A methionine sat in the middle of the binding site, with tyrosines and negatively charged aspartates around it. The site belonged to a pectinesterase inhibitor domain-containing protein from quinoa (Chenopodium quinoa), and facing it was a 67-residue, three-helix minibinder. All structures and effects described here are a model's predictions, plausible but never measured.

Target sequence: MVNIGIANASDTYAYLSSQNSQVPKSNGTSDTTMKNVYKLCASKYSYANDSLKSTLQDLSMENYDYASMHVMAASDYSNACHNAFKRYRDMDYPTVLKVREDGFNHICAVVLGIVDQLYSIDNRF

Starting binder: SSRERRRRDKRLLRRFGKRLEKKIRTASPEIADKIADILERIDDVIEGDDEEELKDLLYEAFDLLQQ

Folding the sequences together gives this model.
């Protein structure tokens, strides 16, 4: 499950980087803003990928409270990308990105639920 | 849901509070001062209803545990 999230974040990073390279340079503030949002979102999904890799390390060490924090951070990075688009009234949030975001957050929610159960069991000892 | 998230954040913050109580005993004076500030805030934030304050303090505690 965590590896599926890592792959989603990596693929979303690639999508965002590809879309950024296709934005024309010729239009002033509007095109610059769009490039900056795509660049910001690409960085957020890079951080989300790193956070889930940290989650794998935390789980291997049975640090379930740290694992929960890293999964939460990964989801927060995905949400930060969506919020960056929301700052601009006339900027559309791409349907492809919405689908990837929903899948990513679903994966994070499932992992977080599992880790919370593991934390509750471990904490009894 | 937002209730489940709040409940999780409070549980994590209580856990990190216990970790910080242990860490303060061997921390440098500079880190120990930061730990003490966080520990003084935990109970009020847990008892409060401000979800953003809870999340912010949770991440502050986590960051400090990693230093």
């Amino acid at each position: 499950m965590v590896n599926i999230g890592i792959a989603n974040a990596s693929d979303t990073y690639a999508y965002l980087s590809s879309q950024n390279s296709q934005v024309p340079k010729s239009n002033g503030t509007s095109d610059t803003t769009m490039k900056n949002v795509y660049k910001l979102c690409a960085s957020k999904y890079s951080y989300a990928n790193d956070s889930l890799k940290s989650t794998l390390q935390d789980l291997s060490m049975e640090n379930y409270d740290y694992a929960s924090m890293h999964v939460m951070a990964a989801s927060d990075y995905s949400n930060a990308c969506h919020n960056a688009f929301k700052r601009y009234r006339d900027m559309d949030y791409p349907t492809v990105l919405k689908v990837r975001e929903d899948g990513f957050n679903h994966i994070c929610a499932v992992v977080l639920g599992i880790v919370d159960q593991l934390y509750s069991i471990d904490n009894r000892f | 849901s937002s209730r489940e998230r709040r409940r999780r954040d409070k549980r994590l913050l209580r856990r990190f509070g216990k970790r910080l109580e242990k860490k303060i005993r061997t921390a440098s004076p500079e880190i120990a001062d930061k730990i003490a500030d966080i520990l003084e805030r935990i109970d009020d934030v847990i008892e409060g209803d401000d979800e953003e304050e809870l999340k912010d303090l949770l991440y502050e505690a986590f960051d400090l545990l990693q230093q």

Binder helices 1 and 3 both touched that methionine, target Met69. Every change was made to the best binder so far, the incumbent.

## Design 1: Positions 55 and 58

The changes p.Lys55Arg and p.Leu58Phe replaced a lysine salt-bridged to target Asp76 and a leucine resting on target Met69. By the model's reckoning, this was a far weaker binder than the starting design. It could not be placed reliably; crowding by the new ring was one possible cause.

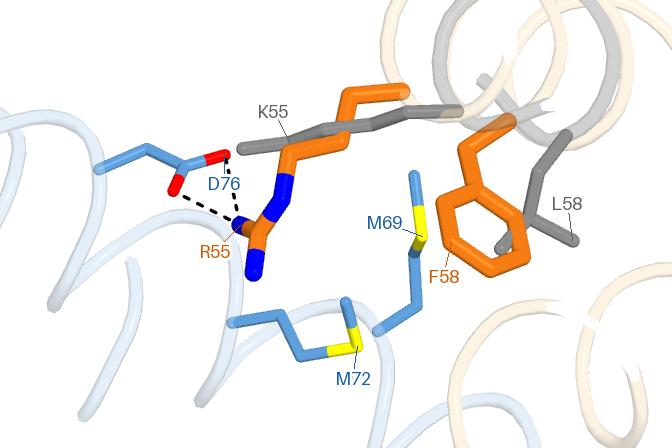
The p.Leu58Phe and p.Lys55Arg sites, with old side chains gray, new ones orange, and target Met69, Met72 and Asp76 blue. Throughout, dashed lines are the polar contacts of just the one model drawn; the discussion ignores those that don't recur across predictions.

## Design 2: Positions 16, 55 and 58

Here p.Lys55Arg and p.Leu58Val revisited those contacts, while p.Phe16Asp removed a ring lying against target Asp65, Tyr66 and Met69. Relative to the incumbent, the predicted interaction was much weaker. No dependable arrangement emerged, perhaps because the new aspartate both lost hydrophobic packing and repelled target Asp65.

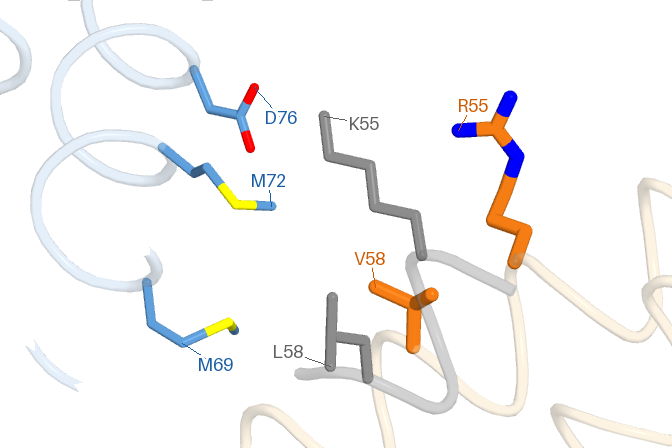
The p.Leu58Val and p.Lys55Arg changes, overlaid on the earlier pose near target Met69 and Asp76.

## Design 3: Positions 11, 12 and 15

Together, p.Arg11Trp, p.Leu12His and p.Arg15Met altered residues covering target Asp65, Ser68 and Tyr119. As for predicted binding, it was far looser. The binder's position became uncertain. Methionine cannot reproduce binder Arg15's salt bridge to target Asp65, which may have contributed.

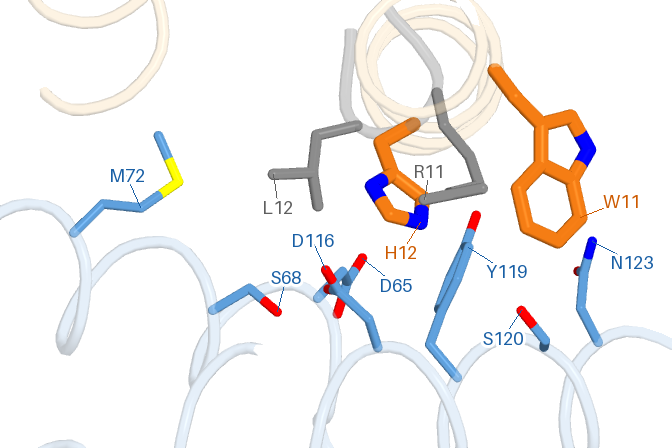
The p.Leu12His and p.Arg11Trp changes, overlaid on the earlier pose near target Asp65, Ser68 and Tyr119.

## Design 4: Positions 11 and 65

The pair p.Arg11Asn and p.Leu65Ile changed residues touching target Tyr119 and Tyr66, respectively. Introducing them decreased predicted affinity. The isoleucine kept its contact, the asparagine found no lasting partner, and binder Phe16 and Arg19 slipped off target Tyr66. These scattered losses apparently outweighed gains elsewhere.

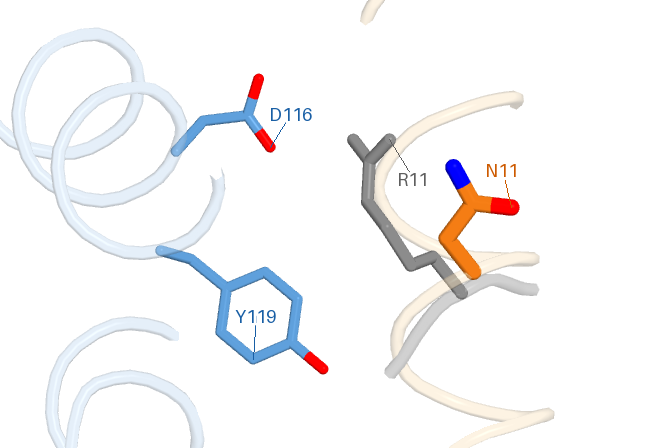
The p.Arg11Asn site beside target Asp116 and Tyr119.

## Design 5: Positions 9 and 59

With p.Asp9Leu and p.Tyr59Phe, the binder swapped an aspartate grazing target Met72 and a tyrosine that lay on target Met69 and Ala73, hydrogen-bonding to Asp76 and the Ala73 backbone. The model judged this a stronger binder, and it became the incumbent. Binder Leu9 settled against target Met72, while binder Phe59 kept the ring's packing without the hydrogen bonds. Nonpolar side chains probably suited this methionine-rich patch, though neither change was tested alone.

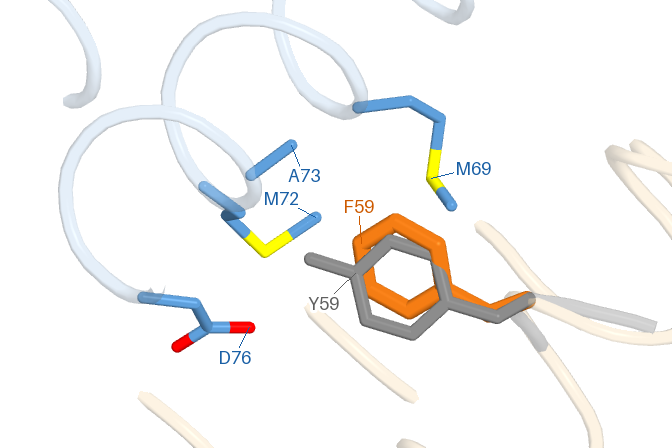
The p.Tyr59Phe site beside target Met69, Met72, Ala73 and Asp76.

## Design 6: Positions 8, 12 and 65

Next came p.Arg8Gln, p.Leu12Val and p.Leu65Phe. The arginine had touched target Leu112 and paired with Asp116; the leucines had met target Asp65, Ser68 and, faintly, Tyr66. The modelled interaction was far weaker than the incumbent's. No trustworthy complex formed, and losing the charge pair was one plausible reason.

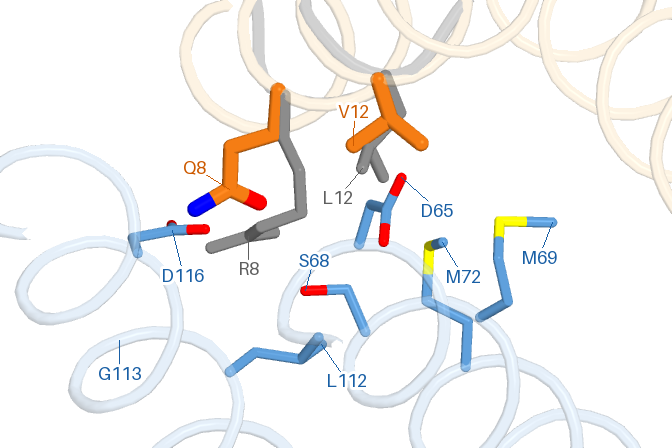
The p.Leu12Val and p.Arg8Gln changes, overlaid on the earlier pose near target Ser68, Leu112 and Asp116.

## Design 7: Positions 8 and 58

In p.Arg8Thr and p.Leu58Phe, the same arginine went, along with the leucine on target Met69. The variant was predicted to bind much more loosely. Its placement was unreliable, leaving two suspects: lost charge and added bulk.

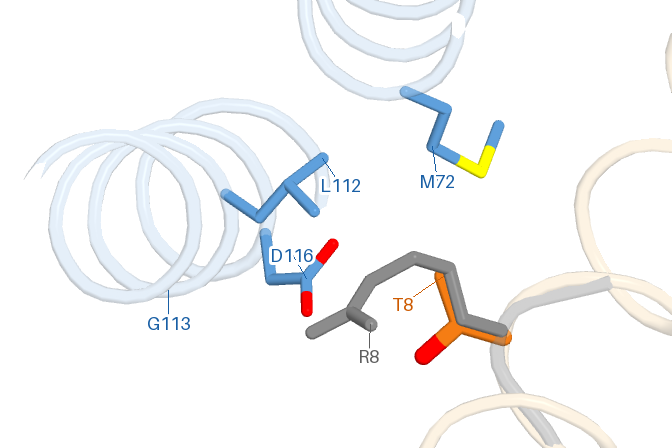
The p.Arg8Thr change, overlaid on the earlier pose near target Leu112 and Asp116.

## Design 8: Positions 15, 58 and 59

This design combined p.Arg15Val, p.Leu58Val and p.Phe59Tyr. The arginine had spanned target Asp65, Tyr119 and Phe125; the others shared target Met69. Introducing the trio sharply decreased computed affinity. Binder Val15 touched target Asp65 without a salt bridge, and binder Val58 only brushed target Met69. The tyrosine's restored hydrogen bond to target Asp76 apparently could not compensate.

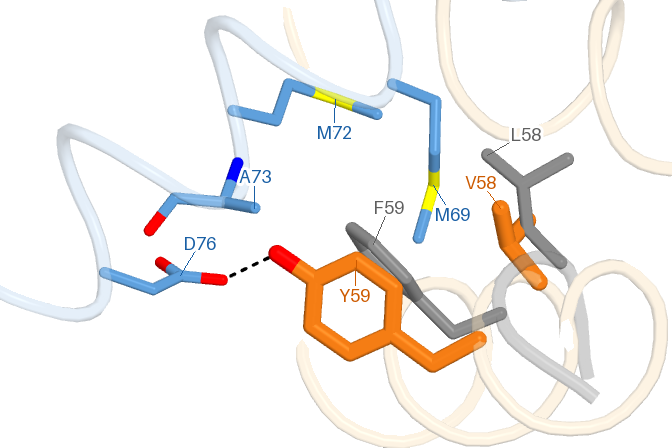
The p.Phe59Tyr and p.Leu58Val sites beside target Met69, Ala73 and Asp76.

## Design 9: Positions 12 and 16

The changes p.Leu12Met and p.Phe16Ile replaced a leucine on target Asp65 and Ser68 and a ring on target Asp65, Tyr66 and Met69. By the model's estimate, the binder was far weaker. The methionine reached target Ser68, Met69 and Met72, but the isoleucine made only glancing contact, and binder Arg15 lost its bridge to target Asp65. Shape seemed to matter beyond hydrophobicity.

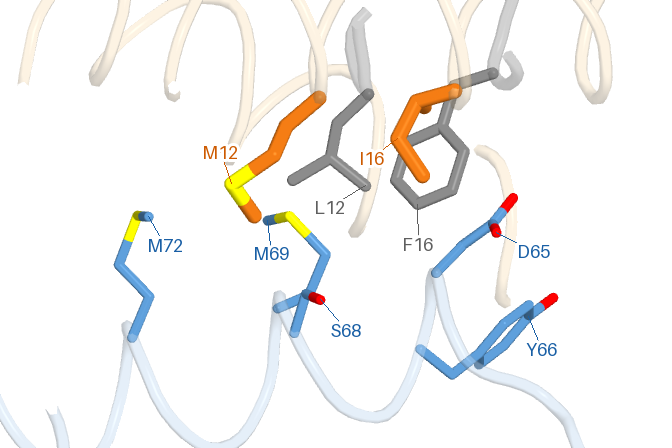
The p.Leu12Met and p.Phe16Ile sites beside target Asp65, Ser68 and Met69.

## Design 10: Positions 28, 31 and 52

The residues replaced by p.Ser28Lys, p.Ile31Val and p.Glu52Gln had no persistent target contact. Relative to the incumbent, the predicted interaction was about equally strong. Their replacements also stayed clear, which likely explained the result, and were not kept.

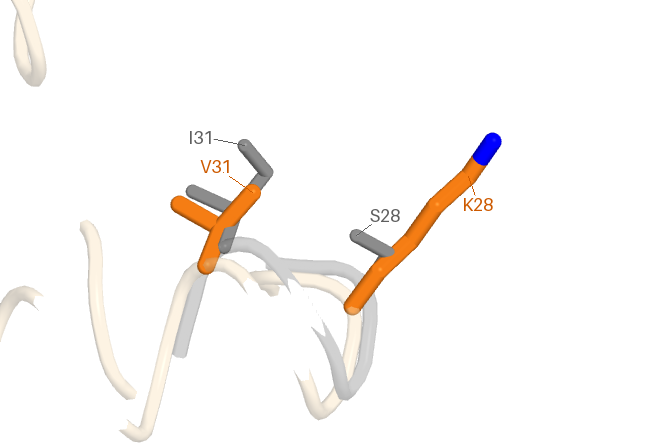
The p.Ser28Lys and p.Ile31Val sites, with no target residue close enough to show.

## Design 11: Positions 21, 52 and 59

Here p.Glu21Ile and p.Glu52Gln, both outside the interface, accompanied p.Phe59Tyr at the ring on target Met69 and Ala73. In the model, this variant bound more loosely. The tyrosine kept that packing and hydrogen-bonded to target Asp76. Pulling its hydroxyl out of water may have cost more than the bond repaid, although the other changes could have acted indirectly.

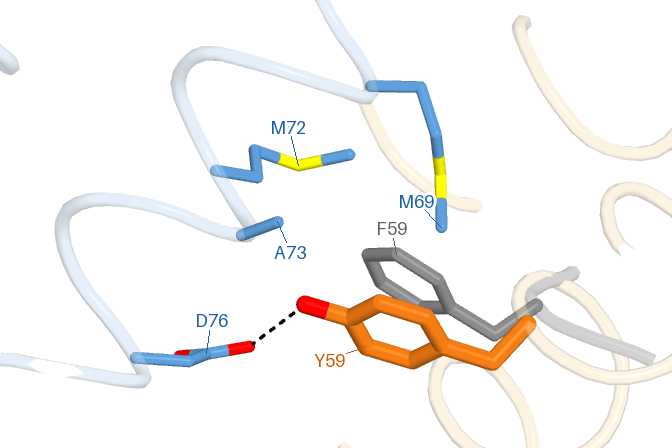
The p.Phe59Tyr site beside target Met69, Ala73 and Asp76.

## Design 12: Positions 8, 16 and 59

The set p.Arg8Tyr, p.Phe16Tyr and p.Phe59Leu altered a salt bridge to target Asp116 and rings on target Met69. Introducing it greatly reduced expected affinity. With no credible complex to inspect, lost charge and disturbed packing were both possible causes.

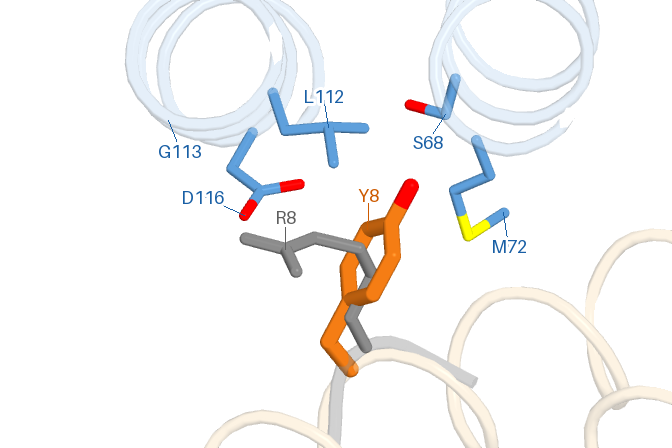
The p.Arg8Tyr change, overlaid on the earlier pose near target Met72, Leu112 and Asp116.

## Design 13: Positions 11, 15 and 59

With p.Arg11Val, p.Arg15Tyr and p.Phe59Leu, the binder exchanged arginines paired with target Asp116 and Asp65, plus the ring on target Met69 and Ala73. The model rated it a much weaker binder. It found no settled position, plausibly because neutral side chains could not replace those salt bridges.

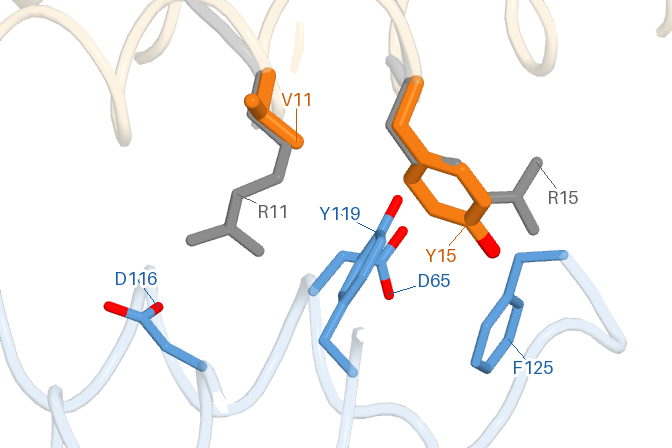
The p.Arg15Tyr and p.Arg11Val changes, overlaid on the earlier pose near target Asp65, Asp116 and Tyr119.

## Design 14: Positions 12, 15 and 19

The changes p.Leu12Gly, p.Arg15Thr and p.Arg19Leu all affected partners of target Asp65. Against the incumbent, the computed interaction was far weaker. The geometry was unresolved, but the aspartate had presumably lost its countercharges, and glycine tends to destabilize helices.

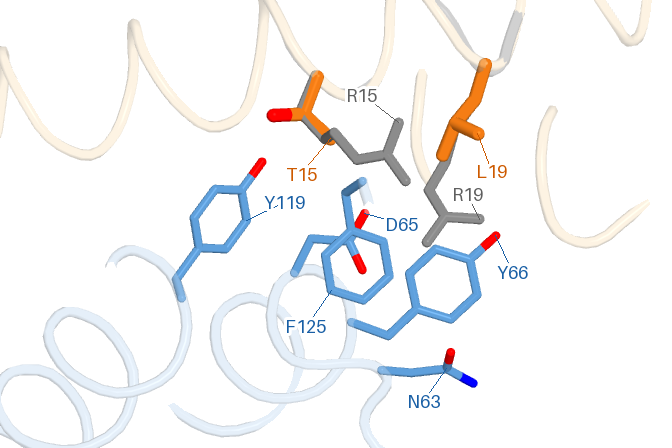
The p.Arg19Leu and p.Arg15Thr changes, overlaid on the earlier pose near target Asp65, Tyr66 and Tyr119.

## Design 15: Positions 7, 9 and 40

Of p.Arg7Ala, p.Leu9Phe and p.Glu40Ala, only the leucine change involved a contact, with target Met72. Predicted binding was about as tight as before, and the incumbent stayed. Phenylalanine met the same methionine, suggesting that either hydrophobic side chain served.

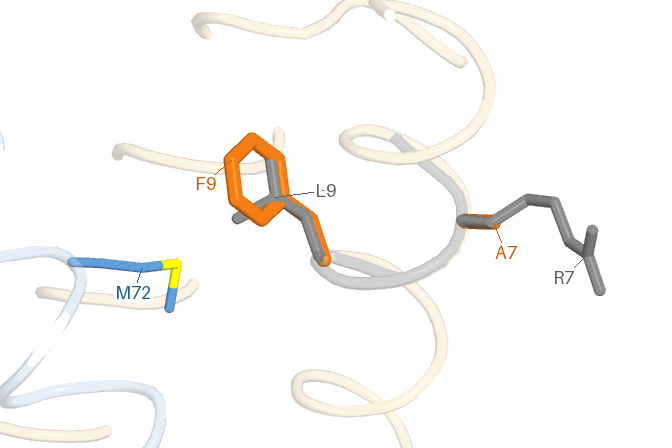
The p.Leu9Phe and p.Arg7Ala sites, shown with target Met72.

## Design 16: Positions 4, 52 and 58

Next, p.Glu4Arg, p.Glu52Gln and p.Leu58Ala replaced a glutamate near target Asp116, another outside the interface, and the leucine on target Met69. Introducing them increased predicted affinity, and all were carried forward. Binder Arg4 formed a salt bridge with target Asp116, binder Ala58 still touched target Met69, and binder Phe59 now reached target Met72. Turning repulsion into attraction was a likely benefit, but could not be separated from the repacking.

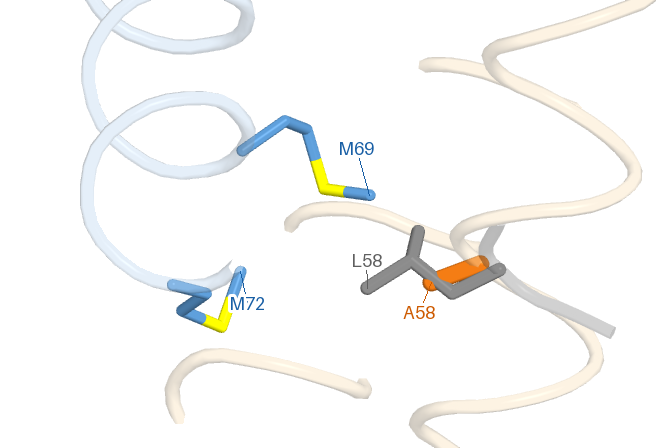
The p.Leu58Ala site beside target Met69 and Met72.

## Design 17: Positions 59 and 65

The pair p.Phe59Leu and p.Leu65Gln changed the ring on target Met69, Met72 and Ala73 and a leucine skimming target Tyr66. By the model's reckoning, this was a weaker binder. The glutamine stayed marginal; the new leucine kept the ring's partners and added target Asp76. Binder Arg11 switched from target Asp116 to Asp65, but the contacts offered no clear explanation.

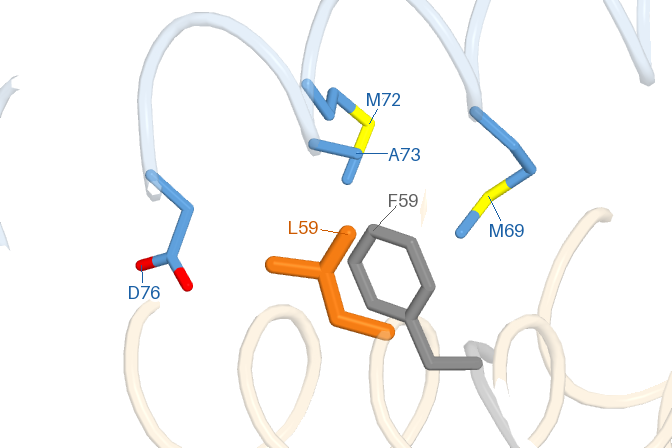
The p.Phe59Leu site beside target Met69, Met72, Ala73 and Asp76.

## Design 18: Positions 19, 58 and 62

Here p.Arg19Gln, p.Ala58Asn and p.Phe62Leu replaced an arginine paired with target Asp65, the alanine on target Met69, and a ring across target Tyr66, Met69 and His70. Relative to the incumbent, the predicted interaction was much weaker. The asparagine and leucine retained their partners, but the salt bridge vanished and binder Phe59 left target Met72. Both losses may have mattered.

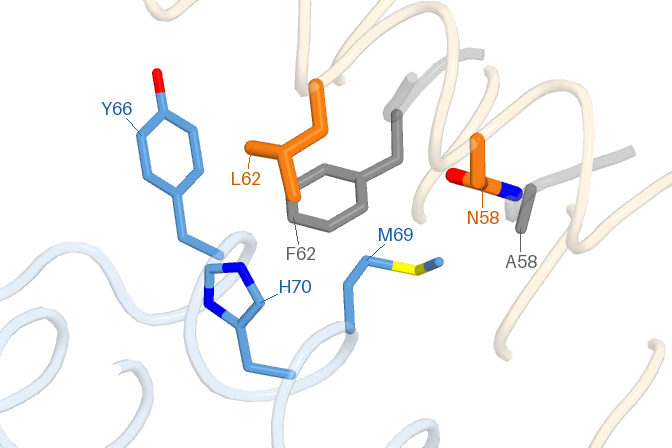
The p.Phe62Leu and p.Ala58Asn sites beside target Tyr66, Met69 and His70.

Design 16 was the best overall, predicted to bind far better than the start. It carried p.Glu4Arg, p.Asp9Leu, p.Glu52Gln, p.Leu58Ala and p.Tyr59Phe.

Final binder: SSRRRRRRLKRLLRRFGKRLEKKIRTASPEIADKIADILERIDDVIEGDDEQELKDLAFEAFDLLQQ

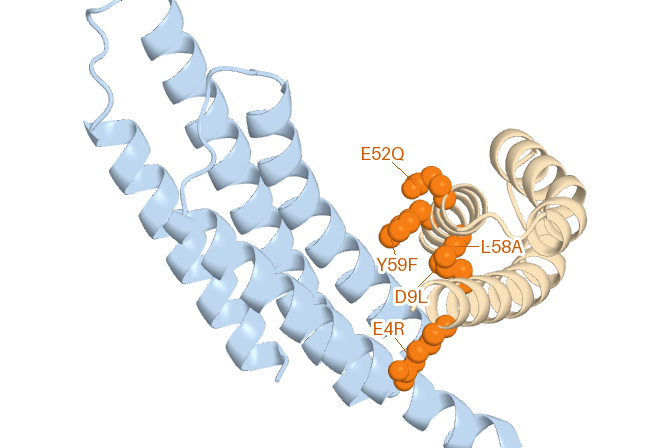
The final complex, with the target pale blue, the binder pale orange and side chains differing from the start as orange spheres.

Because changes always came in groups, the lessons for single positions are inferences. The predictions favored a nonpolar center edged with positive charge. On the binder, that meant arginines at 4, 8 and 11 facing target Asp116, arginines at 15 and 19 facing target Asp65, and a retained lysine at 55 facing target Asp76. In the center, they favored phenylalanines at binder positions 16, 59 and 62 around target Met69, leucine at 12, and leucine or phenylalanine at 9 against target Met72. Alanine sufficed at 58.

The predictions argued against removing the salt-bridging arginines, placing acidic side chains near the target's aspartates, putting a large ring at binder position 58, or trading the central phenylalanines for smaller or more polar residues, even to gain a hydrogen bond.